Scientist: A leucine stands out on one of the target's helices, a greasy side chain flanked by aspartates. It belongs to a response regulator from a Nitrososphaerota archaeon, and our design against it is a 91-residue minibinder.

The target sequence is: MEENGSLKTMIVDDEEDNLSLYKDYLSSKGHQVTSSLTANNIMDEYENTHPDITIIDYKLPGKDGIDAAIELLTKYPSAPILFVTAYDNLNKEILRNHIFENKHIDILLKPVKLIKIETCMFNLVYKDKDSIIPHLRN

The starting binder is: EDRRIRRARIRIRILRRFFRRIRRAIRRNPPFSRPYDSVPDYFEEKIEELEEKVDEGEVDEEEFDELMDYLLFFNWDVRRRRRREEEEDDD

In silico complex, binder last:
Amino acid sequence: MEENGSLKTMIVDDEEDNLSLYKDYLSSKGHQVTSSLTANNIMDEYENTHPDITIIDYKLPGKDGIDAAIELLTKYPSAPILFVTAYDNLNKEILRNHIFENKHIDILLKPVKLIKIETCMFNLVYKDKDSIIPHLRN
Amino acid sequence: EDRRIRRARIRIRILRRFFRRIRRAIRRNPPFSRPYDSVPDYFEEKIEELEEKVDEGEVDEEEFDELMDYLLFFNWDVRRRRRREEEEDDD
Repeated sequence: MEENGSLKTMIVDDEEDNLSLYKDYLSSKGHQVTSSLTANNIMDEYENTHPDITIIDYKLPGKDGIDAAIELLTKYPSAPILFVTAYDNLNKEILRNHIFENKHIDILLKPVKLIKIETCMFNLVYKDKDSIIPHLRN
Repeated sequence: EDRRIRRARIRIRILRRFFRRIRRAIRRNPPFSRPYDSVPDYFEEKIEELEEKVDEGEVDEEEFDELMDYLLFFNWDVRRRRRREEEEDDD
């Protein structure tokens, strides 16, 4: 049905067990996945891998997920970013900062099914008007 | 085919590791794990069933996905309950 292809995916979550399952699930669907327990080196990791989508937990030790997203979007304004978090106050934090306006970002609150994570990945990557939606403009 | 079986065995190993870590967490805090007394037996049985199917050359990706969703929910709920318990101690 959906003709979406393999995505190069970077995932940051401080729970090793979660990362193992996310990585296994997405790899089983044909995606290339790199993972990290922290966002401390997020820019270096992004520039080394150039992922199609970055999945970040909001609350992380050290550099938190919102600071990591700001760093990425400052240099790569079109980077798709999906937050997957247990904390429901992230929406307010995103609305407070103008850097997130008109960006390819979305938020999923845990608990969330793995298929919904993949669906949001596709939506964020393929909703770019320049690459995915010429037929919707017509 | 051989690639599908190899991947499935890797997935079983990941499921077992995740489940063992959750089971350890429940055992360390028995009073607040009460609604989950039978959940460890359920997951162990399901993982064994998946492994038997893979040994016979059968891989059902939906069964893996469902069990993974269950483990993620279970882990989230265990951690949510632990967080609430800490908040009550502070009150």

How does the binder meet that leucine?

Colleague: Every structure and binding verdict here is computed, and none is measured. The leucine is target L21. The binder's first helix lies along it and the acidic D17 and D24. Its third helix also meets L21, and extends to target E15 and the stretch from K110 to L114.

Scientist: Is F73E, on the binder's third helix, an upgrade?

Colleague: No, a predicted downgrade. F73 rests against target P111, in a loop, and with glutamate the complex has no reliable modelled arrangement. Proline offers a nonpolar ring, which is probably a poor partner for a carboxylate. The starting design remains the running best.

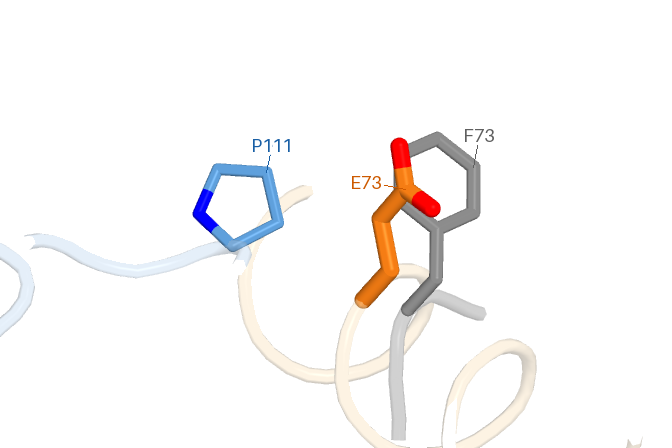
F73E beside target P111, with the old side chain in gray, the new one in orange and target residues in blue. Each close-up shows one of several predicted models, with close polar atoms joined by dashes; the text follows the consensus of the predictions, so the two can differ.

Scientist: Would the L72F mutant hurt the binder's grip on the target?

Colleague: Yes, predicted binding is much weaker. Binder L72 nestles among target N18, L21, Y22 and L114, whereas the mutant cannot be placed with confidence. Both side chains are hydrophobic, so I infer a problem of shape: the larger, rigid ring may not fit where leucine does.

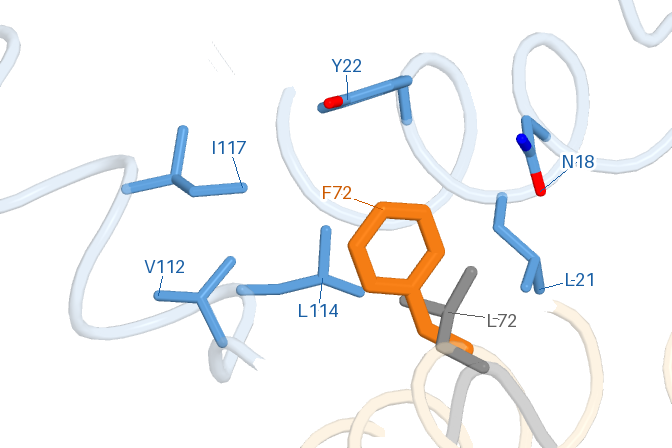
L72F among target N18, L21, Y22, V112, L114 and I117.

Scientist: Is W76Q an upgrade over the running best for binding?

Colleague: No, it's a large predicted downgrade. Binder W76, further along the third helix, lies against target K110 and P111. Glutamine leaves the docking uncertain. A flat ring can cover proline and the hydrocarbon part of lysine, which a flexible amide probably does poorly.

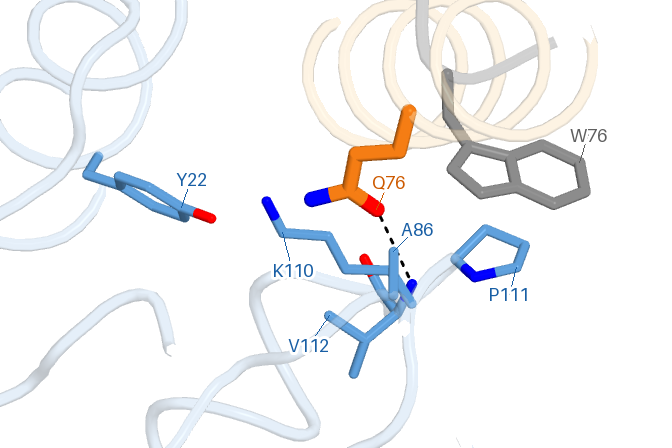
W76Q with target Y22, A86, K110, P111 and V112.

Scientist: How does W76H alter the way the binder recognises the target?

Colleague: Predicted recognition is essentially unchanged. Histidine keeps the contacts with target K110 and P111, and binder F73 now also reaches target V112 and K113. Set beside glutamine, this suggests that an aromatic ring matters more than tryptophan's full size. With no clear gain, W76 stays.

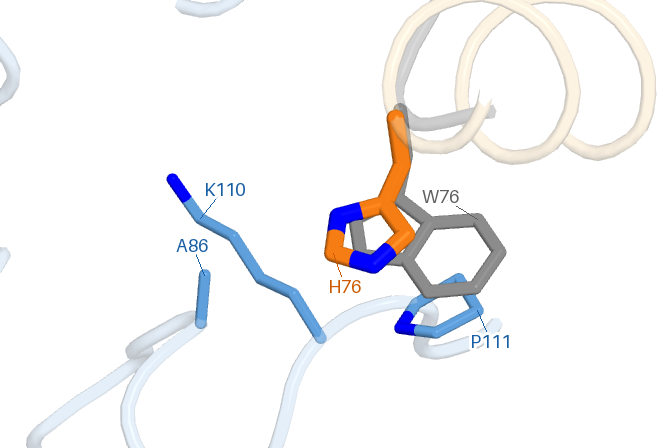
W76H with target A86, K110 and P111.

Scientist: Is M68S an upgrade?

Colleague: Yes, a predicted upgrade. On the binder's third helix, M68 touches target L21, D24 and L114, while serine touches only L21. The shorter reach does not itself explain a gain, though methionine may crowd the interface. This mutant becomes the running best.

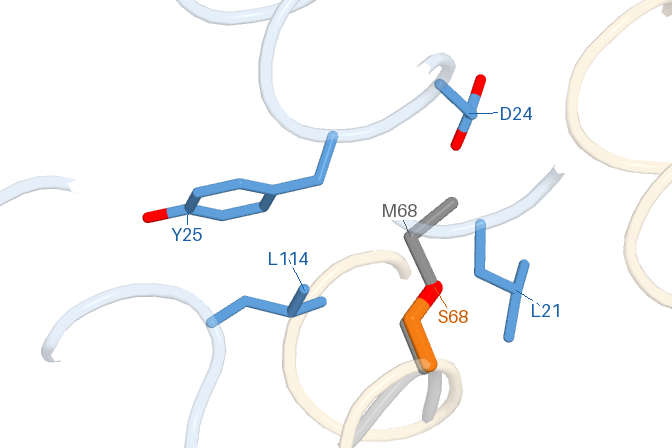
M68S with target L21, D24, Y25 and L114.

Scientist: Would I14R, on the binder's first helix, hurt its grip?

Colleague: No, it is expected to improve it. Isoleucine sits against target S20 and D24. Arginine gives up S20 but stays against D24 and forms a salt bridge with it, while binder R11 loses its own bridge to D24. Position 14 may be the better place from which to meet that charge. The running best now carries M68S+I14R.

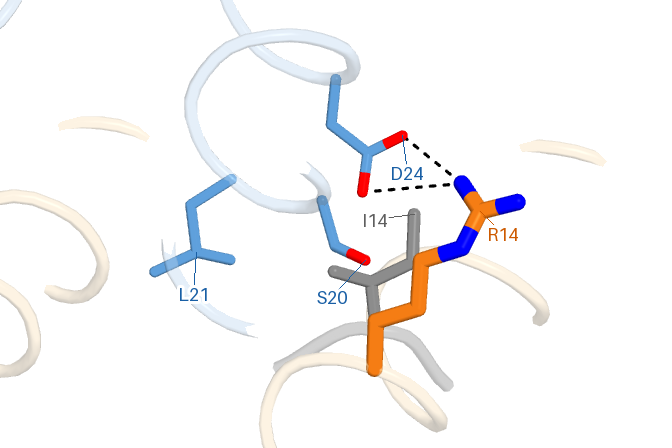
I14R with target S20, L21 and D24.

Scientist: Is F18R+E61L an upgrade over the running best?

Colleague: No, the prediction is a large downgrade. Binder F18 covers target D17 and L21. Arginine keeps both, adds S20 and bridges to D24. Binder position 61 only grazes target S28, before and after.

Elsewhere, binder F73 gains target V112 and K113, and binder R79 bridges to target D14. But binder R14 no longer lies snugly against D24, and binder N75 loses its hydrogen bond to target E15. A charge beside target L21 may be costly, although the two mutations cannot be judged separately. Neither is kept.

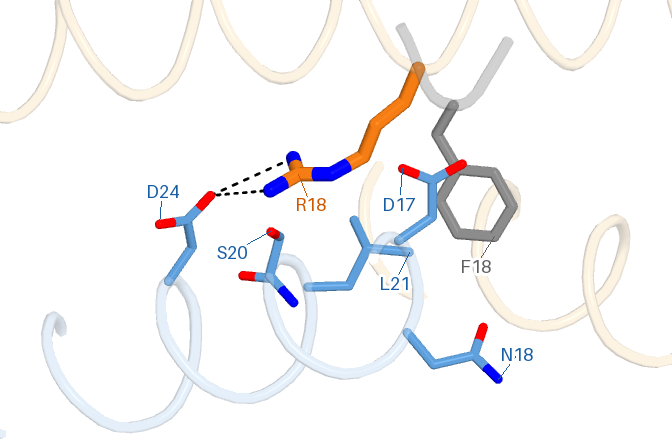
F18R with target D17, N18, S20, L21 and D24.

Scientist: How does S68Y alter recognition?

Colleague: It worsens in the prediction. In the running best, binder S68 just brushes target L21 and L114. Tyrosine presses on both, and on D24 and Y25 too. Since methionine and tyrosine each touch more yet fare worse than serine, the position seems to favor a small side chain. S68 stays.

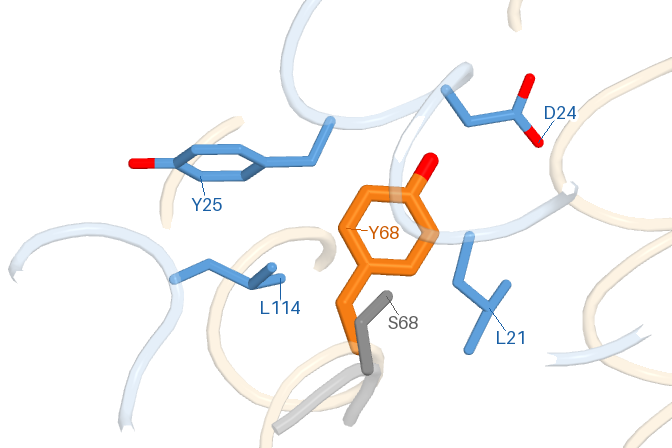
S68Y with target L21, D24, Y25 and L114.

Scientist: Is R7S+R14K an upgrade?

Colleague: No, more of a predicted sidegrade. Binder position 7 has no lasting contact with the target as either residue. Lysine at 14 keeps the salt bridge to target D24 without arginine's close packing. That fits positive charge being the main requirement, though lysine is not tested alone. The running best keeps both arginines.

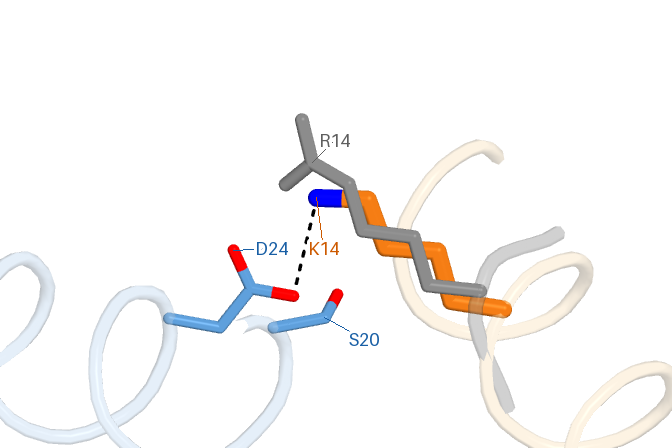
R14K with target S20 and D24.

Scientist: Would F18Y hurt the binder's grip?

Colleague: Yes, modelled binding weakens. Tyrosine retains phenylalanine's contacts with target D17 and L21 and adds a hydrogen bond to target N18, so the contacts alone don't account for the loss. Burying a hydroxyl may cost more in lost water interactions than that bond repays. F18 stays.

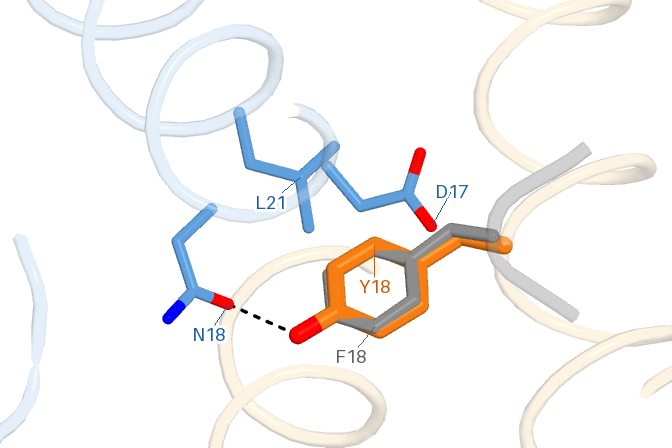
F18Y with target D17, N18 and L21.

Scientist: Is L71F an upgrade over the running best?

Colleague: No, it's predicted to be a downgrade. Binder L71, on the third helix, sits against target L21, whereas phenylalanine hardly reaches it despite being larger. Perhaps the ring has to turn away from a space that suits a branched side chain. L71 stays.

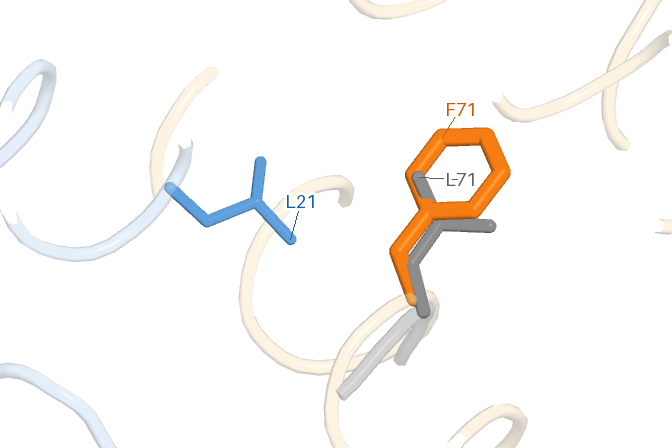
L71F beside target L21.

Scientist: How does R21F, on the binder's first helix, alter recognition?

Colleague: Predicted recognition worsens sharply. Binder R21 lies against target D17 and forms a salt bridge with it. Phenylalanine makes only glancing contact and can neither pair with the charge nor donate a hydrogen bond. That aspartate probably needs a polar partner, and the mutation is dropped.

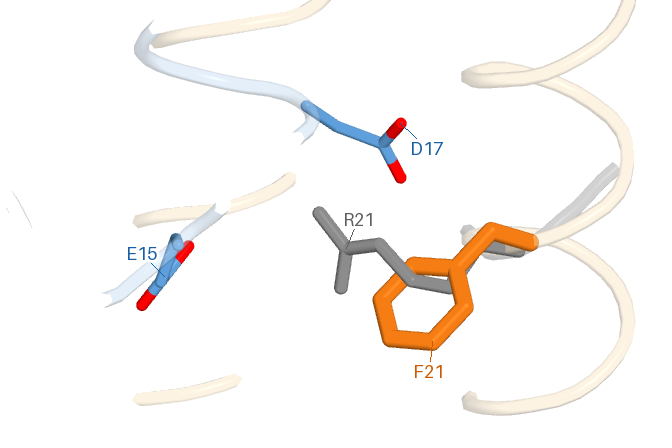
R21F with target E15 and D17.

Scientist: Is R17W, one turn earlier on that helix, an upgrade?

Colleague: No, a large computed downgrade. Binder R17 also forms a salt bridge with target D17. Tryptophan loses it and leans on target E16 instead. A bulky ring on this acidic surface seems a poor exchange for a charge pair, so R17 stays.

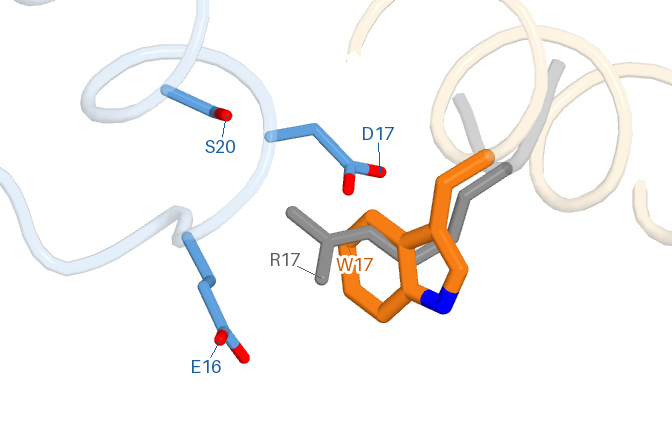
R17W with target E16, D17 and S20.

Scientist: Would F73L hurt the binder's grip?

Colleague: No, predicted binding holds about steady. Leucine rests on target P111 as phenylalanine does. Together with the glutamate result, that suggests the position needs a nonpolar side chain, which need not be aromatic. The running best keeps F73.

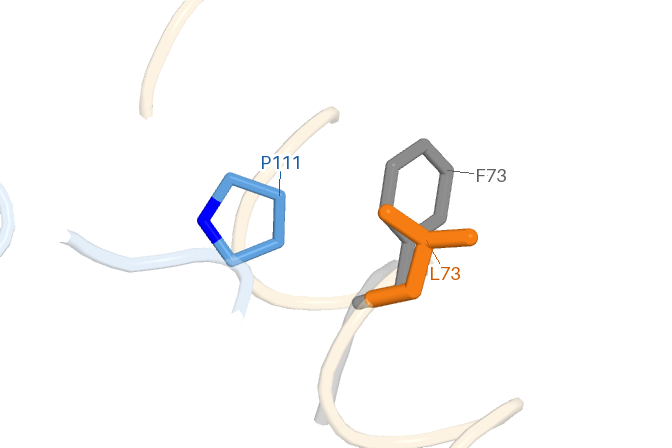
F73L beside target P111.

Scientist: Is R79L an upgrade over the running best?

Colleague: No, it's a large downgrade in the prediction. Binder R79, on the third helix, lies along target E15 and pairs with its charge. With leucine, no dependable bound structure emerges. The salt bridge plausibly secures this end of the helix against the target's acidic loop, so R79 stays.

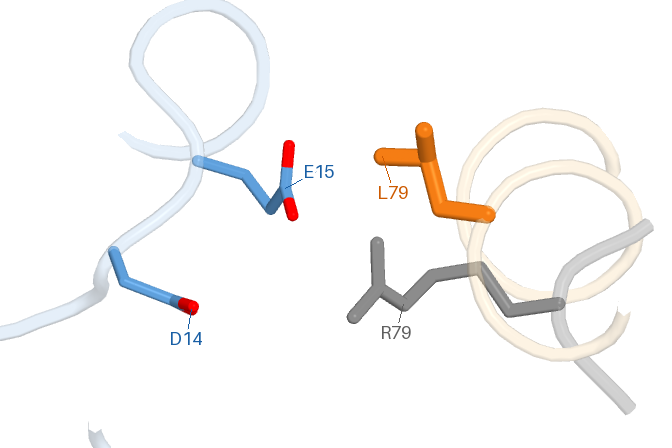
R79L with target D14 and E15.

Scientist: How does R21H+A25F alter recognition?

Colleague: Predicted recognition improves. Histidine at binder position 21 stays against target D17, with a hydrogen bond replacing arginine's salt bridge. Position 25, also on the first helix, makes no persistent target contact as alanine or phenylalanine. Binder N75 loses its hydrogen bond to target N18.

These contacts don't readily explain the gain, and neither mutation can take the credit alone. Histidine does remain a polar partner for D17, which phenylalanine at 21 is not. Both mutations join the running best.

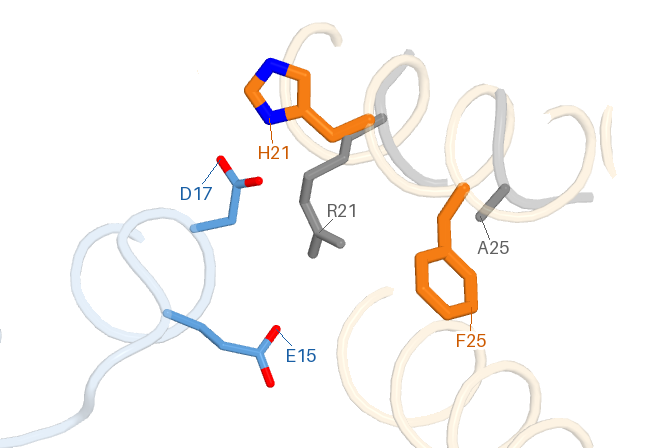
R21H+A25F, with target E15 and D17 drawn.

Scientist: Which design is best overall?

Colleague: The one carrying I14R+R21H+A25F+M68S. Its predicted binding is far better than the starting design's, and its interface is modelled with confidence.

Its sequence is: EDRRIRRARIRIRRLRRFFRHIRRFIRRNPPFSRPYDSVPDYFEEKIEELEEKVDEGEVDEEEFDELSDYLLFFNWDVRRRRRREEEEDDD

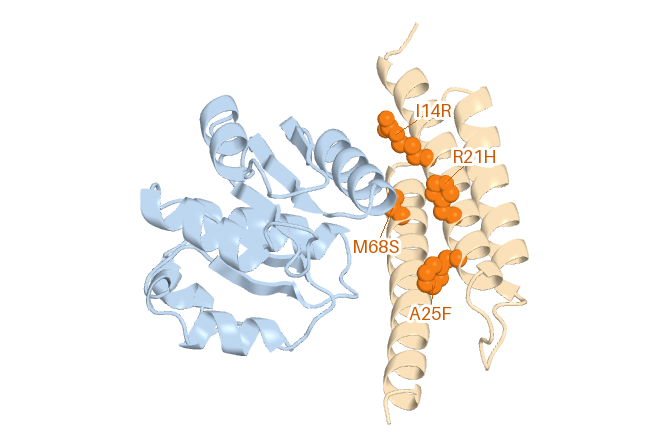
The whole final complex, with the target in pale blue, the binder in pale orange and the side chains that differ from the start as orange spheres.

Scientist: So what does this target want from a binder?

Colleague: The predictions favor a closely fitted nonpolar center with polar partners around it. Target L21 is covered by binder L15, F18 and L72, with L72 also reaching target N18, Y22 and L114. Leucine is preferred to phenylalanine at 71 and 72, phenylalanine to tyrosine at 18, and a small side chain at 68. Against target P111, binder position 73 does best as a nonpolar residue and 76 as an aromatic ring, either tryptophan or histidine.

For the target's acidic residues, the predictions favor a positive charge at binder position 14 facing D24, arginine at 17 facing D17, and arginine at 79 facing E15. Position 21 suits a hydrogen-bond donor for D17, with histidine tested only alongside A25F. Binder D65 pairs with target K29, D69 bonds to the backbone of target L114, and N75 bonds to target E15, though no mutant tests those three positions.

The changes to avoid are extra bulk at 68, 71 or 72, an acid at 73, loss of the ring at 76, and hydrophobic replacements at 17, 21 or 79. Added contacts are no guarantee either, since both tyrosine mutants gain them and are still predicted to bind less well.